Biochemist: What are we starting from?

Structural biologist: The target is a VOC domain-containing protein from Chloroflexota, possibly just one domain of it. The binder is a 71-residue minibinder.

Target: MNDNKPTPLPKELFNNFVQIGVVVADLDKATHYLTEIFGIGPFRVIDWPPEGRADIQKFYYGEPGNFTARMAFTELGPVELELIQPVEGNSIWADFLREHGGGIHHLRFNVDEMEPIQEHLAQNGIVPAQHGSGIRPGTMWMNFASEEKVGFVIEIMKVLPGTNGRTPQIVDGKVIE

Starting design: SEEELKKLEKQFEKQVAKLIALLKELRKKEASGKMTREEKKKIYAEIQKTAQKAGKTLRKIKKAKRKLKKQ

Computed backbone of the complex, before any changes:
Amino acid sequence: MNDNKPTPLPKELFNNFVQIGVVVADLDKATHYLTEIFGIGPFRVIDWPPEGRADIQKFYYGEPGNFTARMAFTELGPVELELIQPVEGNSIWADFLREHGGGIHHLRFNVDEMEPIQEHLAQNGIVPAQHGSGIRPGTMWMNFASEEKVGFVIEIMKVLPGTNGRTPQIVDGKVIE
Amino acid sequence: SEEELKKLEKQFEKQVAKLIALLKELRKKEASGKMTREEKKKIYAEIQKTAQKAGKTLRKIKKAKRKLKKQ
Repeated sequence: MNDNKPTPLPKELFNNFVQIGVVVADLDKATHYLTEIFGIGPFRVIDWPPEGRADIQKFYYGEPGNFTARMAFTELGPVELELIQPVEGNSIWADFLREHGGGIHHLRFNVDEMEPIQEHLAQNGIVPAQHGSGIRPGTMWMNFASEEKVGFVIEIMKVLPGTNGRTPQIVDGKVIE
Repeated sequence: SEEELKKLEKQFEKQVAKLIALLKELRKKEASGKMTREEKKKIYAEIQKTAQKAGKTLRKIKKAKRKLKKQ
């Protein structure tokens, strides 16, 4: 009996590129510069995790996470631009800021299921360095430790059916569609 | 040391191999349609636990490589 079917090709797994993530030391300065000098913006700014979101889980290299950040989002043509200022705790964002001073950190792909991608990347020696709950309840994200191989982190986000997969607006800790 | 790094790398390889086996088991059992909710819950828990271990080992490897690079 020969039922050893191959996993999907990598192109089929990473076919919905949606976001560029950037780590910055000073979110206010970076967003001001982007808006005023380059005309990129306006930005929506949140604290992450948002206040009142006890449901958000987060992990740093397999440990329950204690990290927080300020985040700013805007549309940049067909993709979302996310700026991340690490605030407290241990995170791959704080590591990146310390080691590189800031810069382009990750590319994000929206996916329906995370486990086939996890399997494929693990077969190639790549595991998550950080993961957690998304801003929209029921979503999850994983940042894979790919930077030594390709120069940036691969991020996947599990999205909900019927949503656009973009970062929603948050007002007083509530998702506003 | 170089010896410590090699030990960590072997540990990581074993943890990743176990993670792959668990993810393959989940995929195959889901495809069969015969997995109970309890079995699925157990496999997800073991995947999470194994991924946590691999993540911790990965961080130790990165620290060890940085120390060797500065020597």

Binder helix 1 lies against the target's E115 to V127 stretch, while helix 2 reaches target Y60 to E63, H131, E99 and E147. All structures and binding effects here are computed, with no experimental test.

Biochemist: What does the first trial, L19K, do?

Structural biologist: Binder L19 only grazes target A122 and V127. With lysine, predicted binding is much weaker, and no reliable pose emerges. A charge probably sits poorly beside those nonpolar side chains.

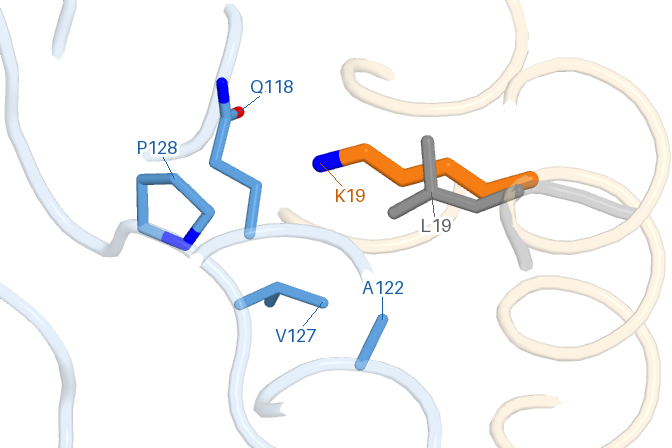
L19K near target A122 and V127, with the old side chain gray, the new one orange and target residues blue. Each close-up shows one of several predicted models, with close polar atoms joined by dashes; only those that persist from model to model count as bonds in the text.

Biochemist: And V16L+L23R+K24S+R27N?

Structural biologist: In helix 1, V16 rests on target A122, and L23 on E115, Q118 and E119. K24 brushes E119 and Q123, and R27 forms a salt bridge with E119. Predicted binding is far weaker, with no dependable placement. Packing and charge pairing may both suffer, but no single substitution can be blamed.

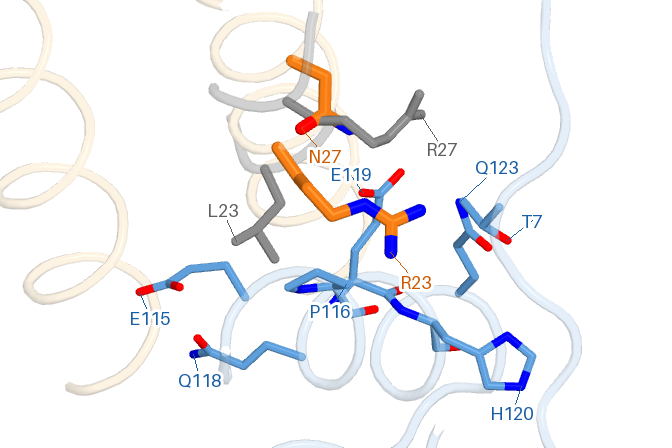
L23R and R27N near target E115, Q118 and E119, with the variant laid onto the earlier pose.

Biochemist: What about K28Q?

Structural biologist: K28, in helix 1, has no steady target contact. Predicted binding is essentially unchanged. Glutamine makes no lasting contact either, so the starting sequence remains the working design.

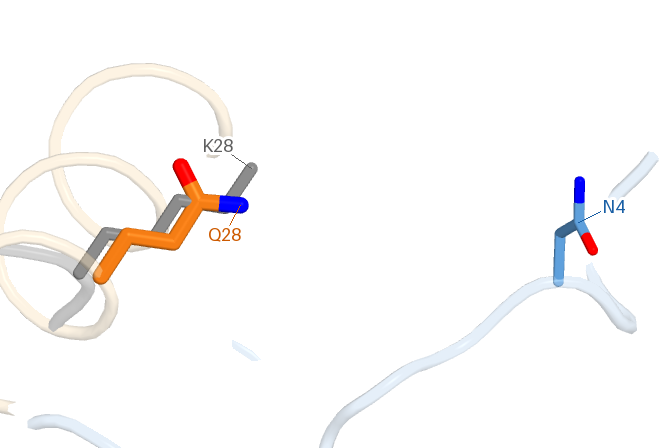
K28Q with target N4.

Biochemist: How does R27Q fare?

Structural biologist: This replaces the arginine paired with target E119. The result is much weaker predicted binding and an uncertain pose. Glutamine is shorter and neutral, which suggests the salt bridge matters.

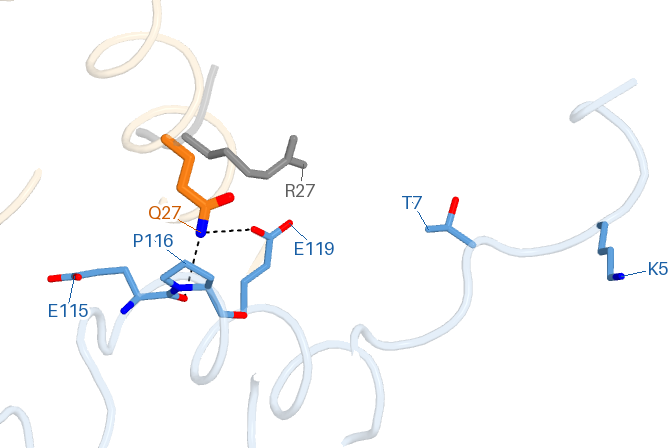
R27Q near target E115, P116 and E119.

Biochemist: And K62E, in helix 2?

Structural biologist: Binder K62 forms a salt bridge with target E147. Predicted binding becomes far weaker, and the binder finds no convincing position. Reversing the charge probably turns attraction into repulsion.

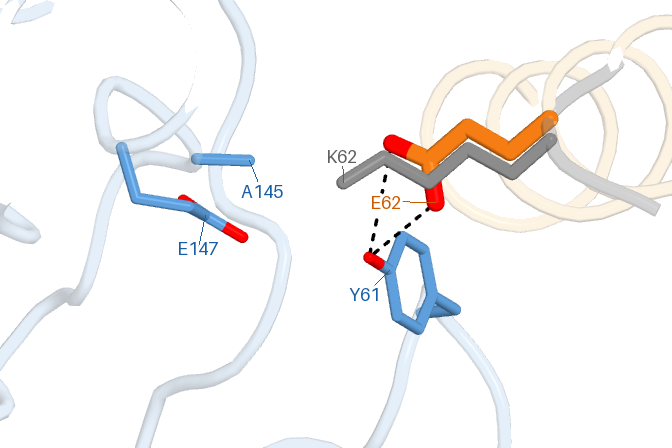
K62E near target Y61, A145 and E147.

Biochemist: What happens with I20R+R27K+Q52E+K65L?

Structural biologist: I20 lies against target A122 and Q123, R27 pairs with E119, Q52 touches G62, and K65 skims E148. Together they give much weaker predicted binding, without a trustworthy pose. Arginine may be a poor replacement for nonpolar packing at 20, though it isn't tested alone.

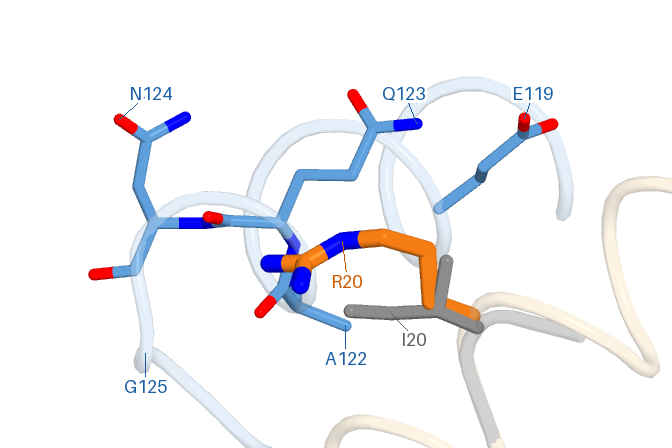
I20R near target A122 and Q123, with the variant superimposed on the earlier pose.

Biochemist: And F12Y+K24E+Y44L+K56S?

Structural biologist: F12 meets target V127, K24 brushes E119 and Q123, and Y44 rests on E115. K56 packs against G62 and E63, forms a salt bridge with E63, and shares a backbone hydrogen bond with Y61. Predicted binding is far weaker. Y12 adds a hydrogen bond to the target's G125 backbone and L44 still touches E115, but S56 keeps only its backbone bond. Losing the lysine's contacts may contribute, as may placing E24 near acidic E119.

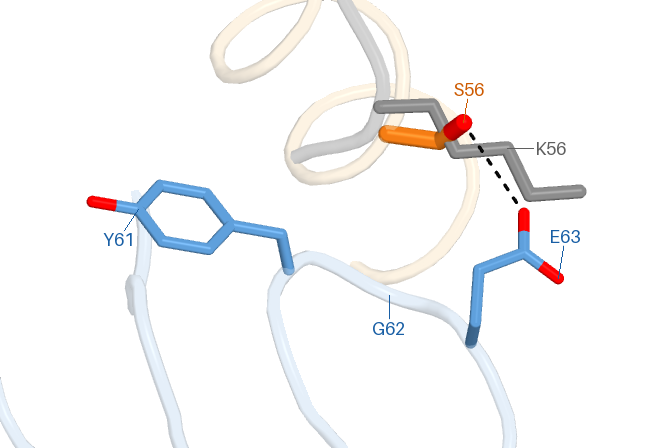
K56S beside target Y61, G62 and E63.

Biochemist: What of F12H+R59H+K62F+R66P?

Structural biologist: F12 sits on target V127 and R59 on Y60 and Y61, while K62 and R66 pair with E147 and E99. Here predicted binding is much weaker, and the pose is unresolved. The salt-bridging side chains are gone and proline can disrupt a helix, so several causes are plausible.

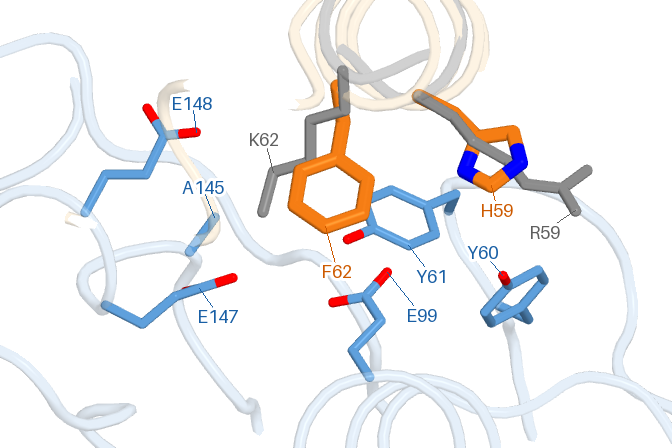
R59H and K62F near target Y60, Y61 and E147, with the variant laid onto the earlier pose.

Biochemist: And R59Q by itself?

Structural biologist: Binder R59 lies across target Y60 and Y61. With glutamine, predicted binding is weaker. Q59 still packs against Y61, but meets Y60 through a hydrogen bond. Covering those rings seems more valuable than that polar contact.

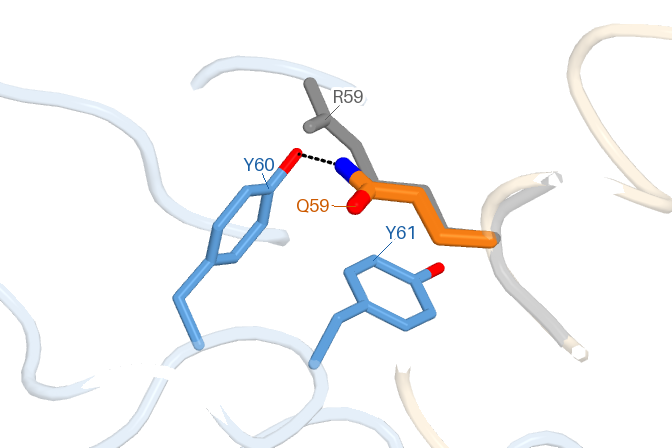
R59Q beside target Y60 and Y61.

Biochemist: How about L19R+I20K+Y44F+K56L?

Structural biologist: L19 grazes target A122 and V127, I20 touches A122 and Q123, Y44 meets E115, and K56 engages Y61 through E63. Predicted binding is weaker, and the binder sits differently. R19 just reaches G125, K20 has no steady partner, F44 moves to E119 and Q123, and L56 meets Y60 and Y61. The new charges may displace helix 1, although that isn't isolated.

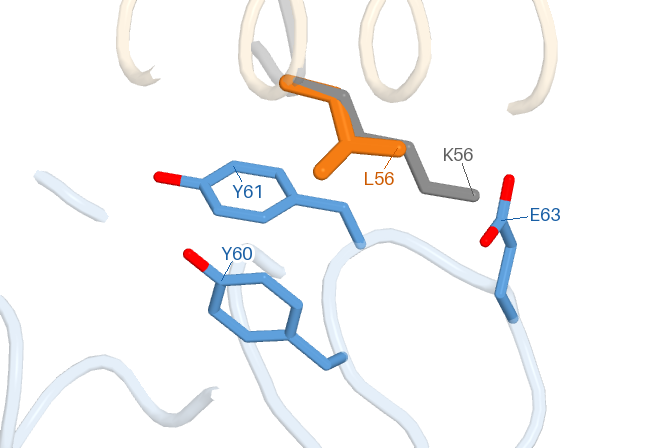
K56L near target Y60, Y61 and E63, with the old binder laid onto the new pose.

Biochemist: What does R59Y give?

Structural biologist: It replaces the same arginine over target Y60 and Y61. Predicted binding is stronger, and this becomes the working design. Y59 packs against both tyrosines. A broad aromatic face probably covers them better than either arginine or glutamine.

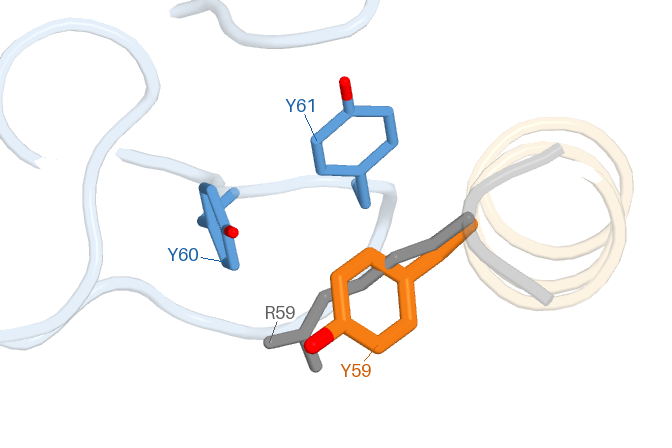
R59Y beside target Y60 and Y61.

Biochemist: And A51M on that background?

Structural biologist: A51, in helix 2, hardly reaches target Q118. Methionine yields stronger predicted binding and joins Y59 in the working design. It contacts target P128, H131 and M142, apparently filling space that alanine leaves empty. Elsewhere, binder Y44 gains a hydrogen bond to E115, A54 meets V127, and K62 pairs with D95.

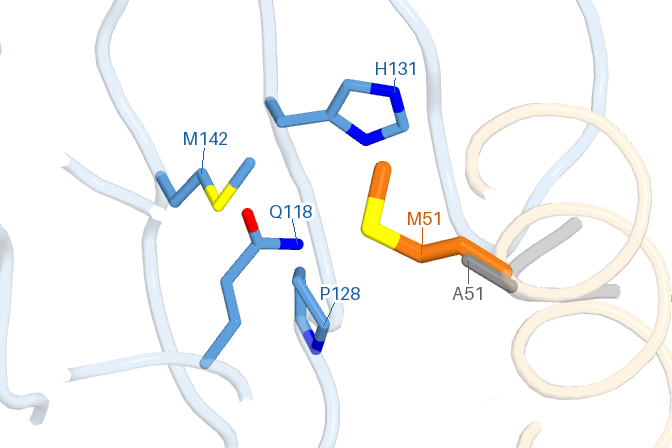
A51M among target Q118, P128, H131 and M142.

Biochemist: What about L26F+A54Y+K56G+L58F?

Structural biologist: L26 touches target E115, A54 touches V127, and L58 touches Y61. K56 has its backbone bond to Y61 and lies against G62 and E63. Predicted binding is far weaker. The rings keep those partners, and F58 adds V127 and A145, but G56 scarcely meets Y61 and binder K62 loses D95. Glycine may loosen the helix, or the rings may crowd the interface.

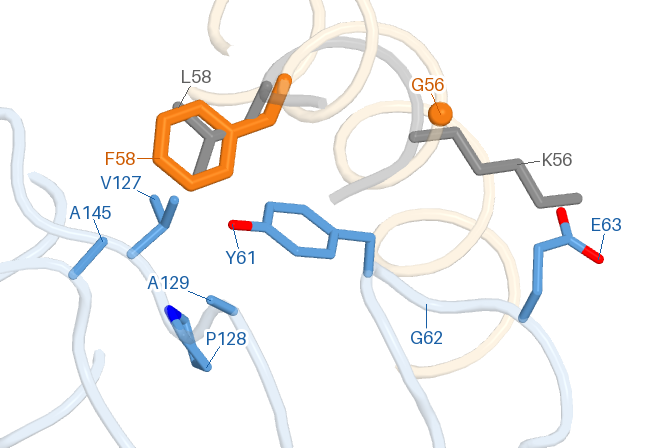
L58F and K56G near target Y61, G62, E63, V127 and A145.

Biochemist: And M51F?

Structural biologist: M51 nestles against target P128, H131 and M142. Phenylalanine makes predicted binding much weaker. It keeps P128 and H131 but loses M142, and binder Q52, A54 and K56 lose packing against F59, V127 and G62, respectively. A rigid ring probably cannot follow the space as flexible methionine does, so M51 stays.

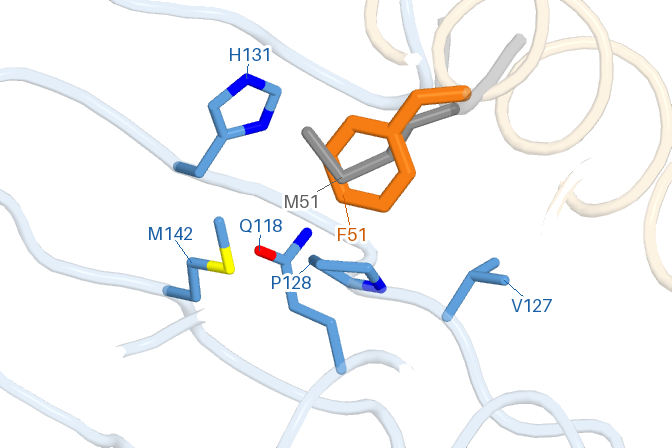
M51F near target P128, H131 and M142.

Biochemist: What does L23F do?

Structural biologist: L23 rests against target E115, Q118 and E119. Predicted binding stays about the same, so the substitution isn't kept. The ring has the same partners, while binder Q48 loses its hydrogen bond to H131. Either hydrophobic side chain seems to fit.

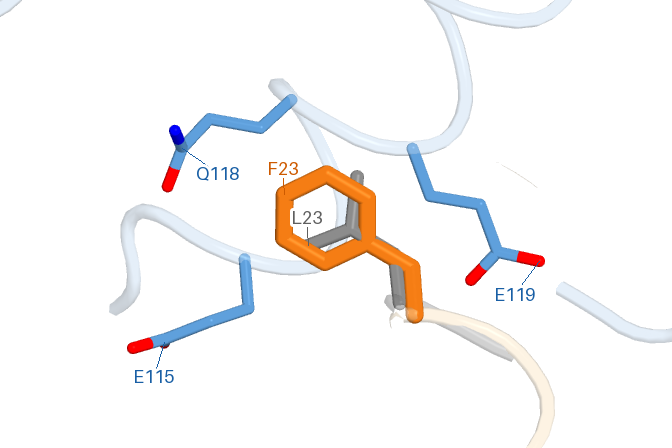
L23F beside target E115, Q118 and E119.

Biochemist: And V16T+I20A+L23F+Q52H?

Structural biologist: V16 touches target A122, I20 touches A122 and Q123, L23 has the partners just described, and Q52 meets F59 and G62. Predicted binding is stronger, and all four enter the working design. T16 shifts to target G125, which binder F12 now touches too, while A20 and F23 keep their partners. H52 adds packing and a hydrogen bond with H131, as Q48 loses its own. That could help, as could a closer fit from the smaller A20, but only L23F is tested alone, with little effect.

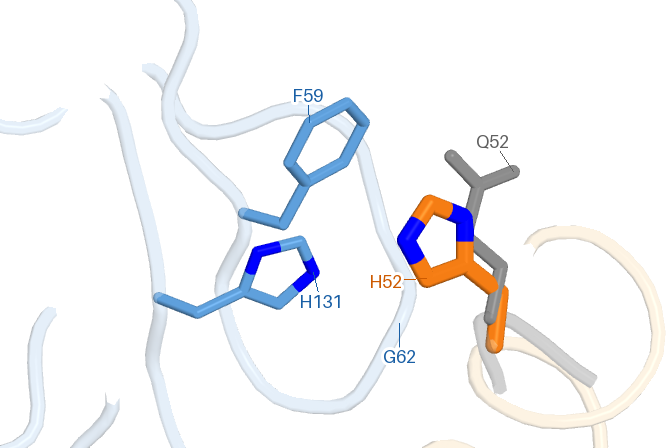
Q52H near target F59, G62 and H131.

Biochemist: Which design comes out best overall?

Structural biologist: That one, carrying V16T+I20A+L23F+A51M+Q52H+R59Y. Its interface is confidently modeled, and predicted binding is much stronger than at the start.

Final design: SEEELKKLEKQFEKQTAKLAALFKELRKKEASGKMTREEKKKIYAEIQKTMHKAGKTLYKIKKAKRKLKKQ

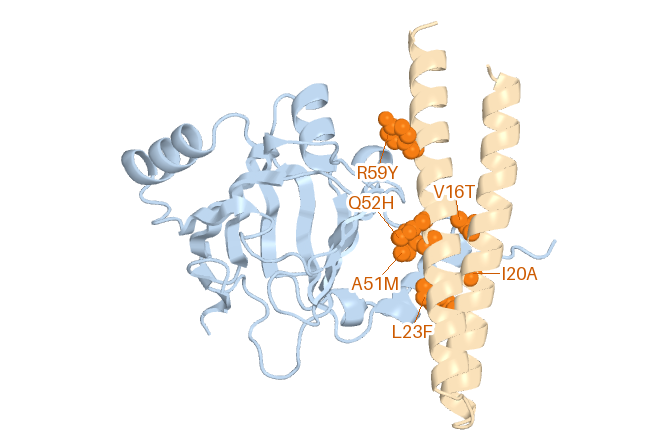
The final complex, with the target pale blue, the binder pale orange and side chains that differ from the start as orange spheres.

Biochemist: So what does this target want from a binder?

Structural biologist: The predictions favor flexible, hydrophobic methionine at binder position 51, against target P128, H131 and M142, and tyrosine at 59, across Y60 and Y61. They also favor keeping R27 opposite E119 and K62 near acidic D95 or E147.

Leucine at 19 suits the A122 surface, and either leucine or phenylalanine serves at 23. With less direct support, the models favor T16, A20 and H52 as a set, and retaining F12, Y44, K56 and R66.

The predictions argue against lysine at 19, glutamine at 27 or 59, phenylalanine at 51 and a negative charge at 62. Charges at 20 and glycine or proline in helix 2 also look risky, though they appear only in combinations.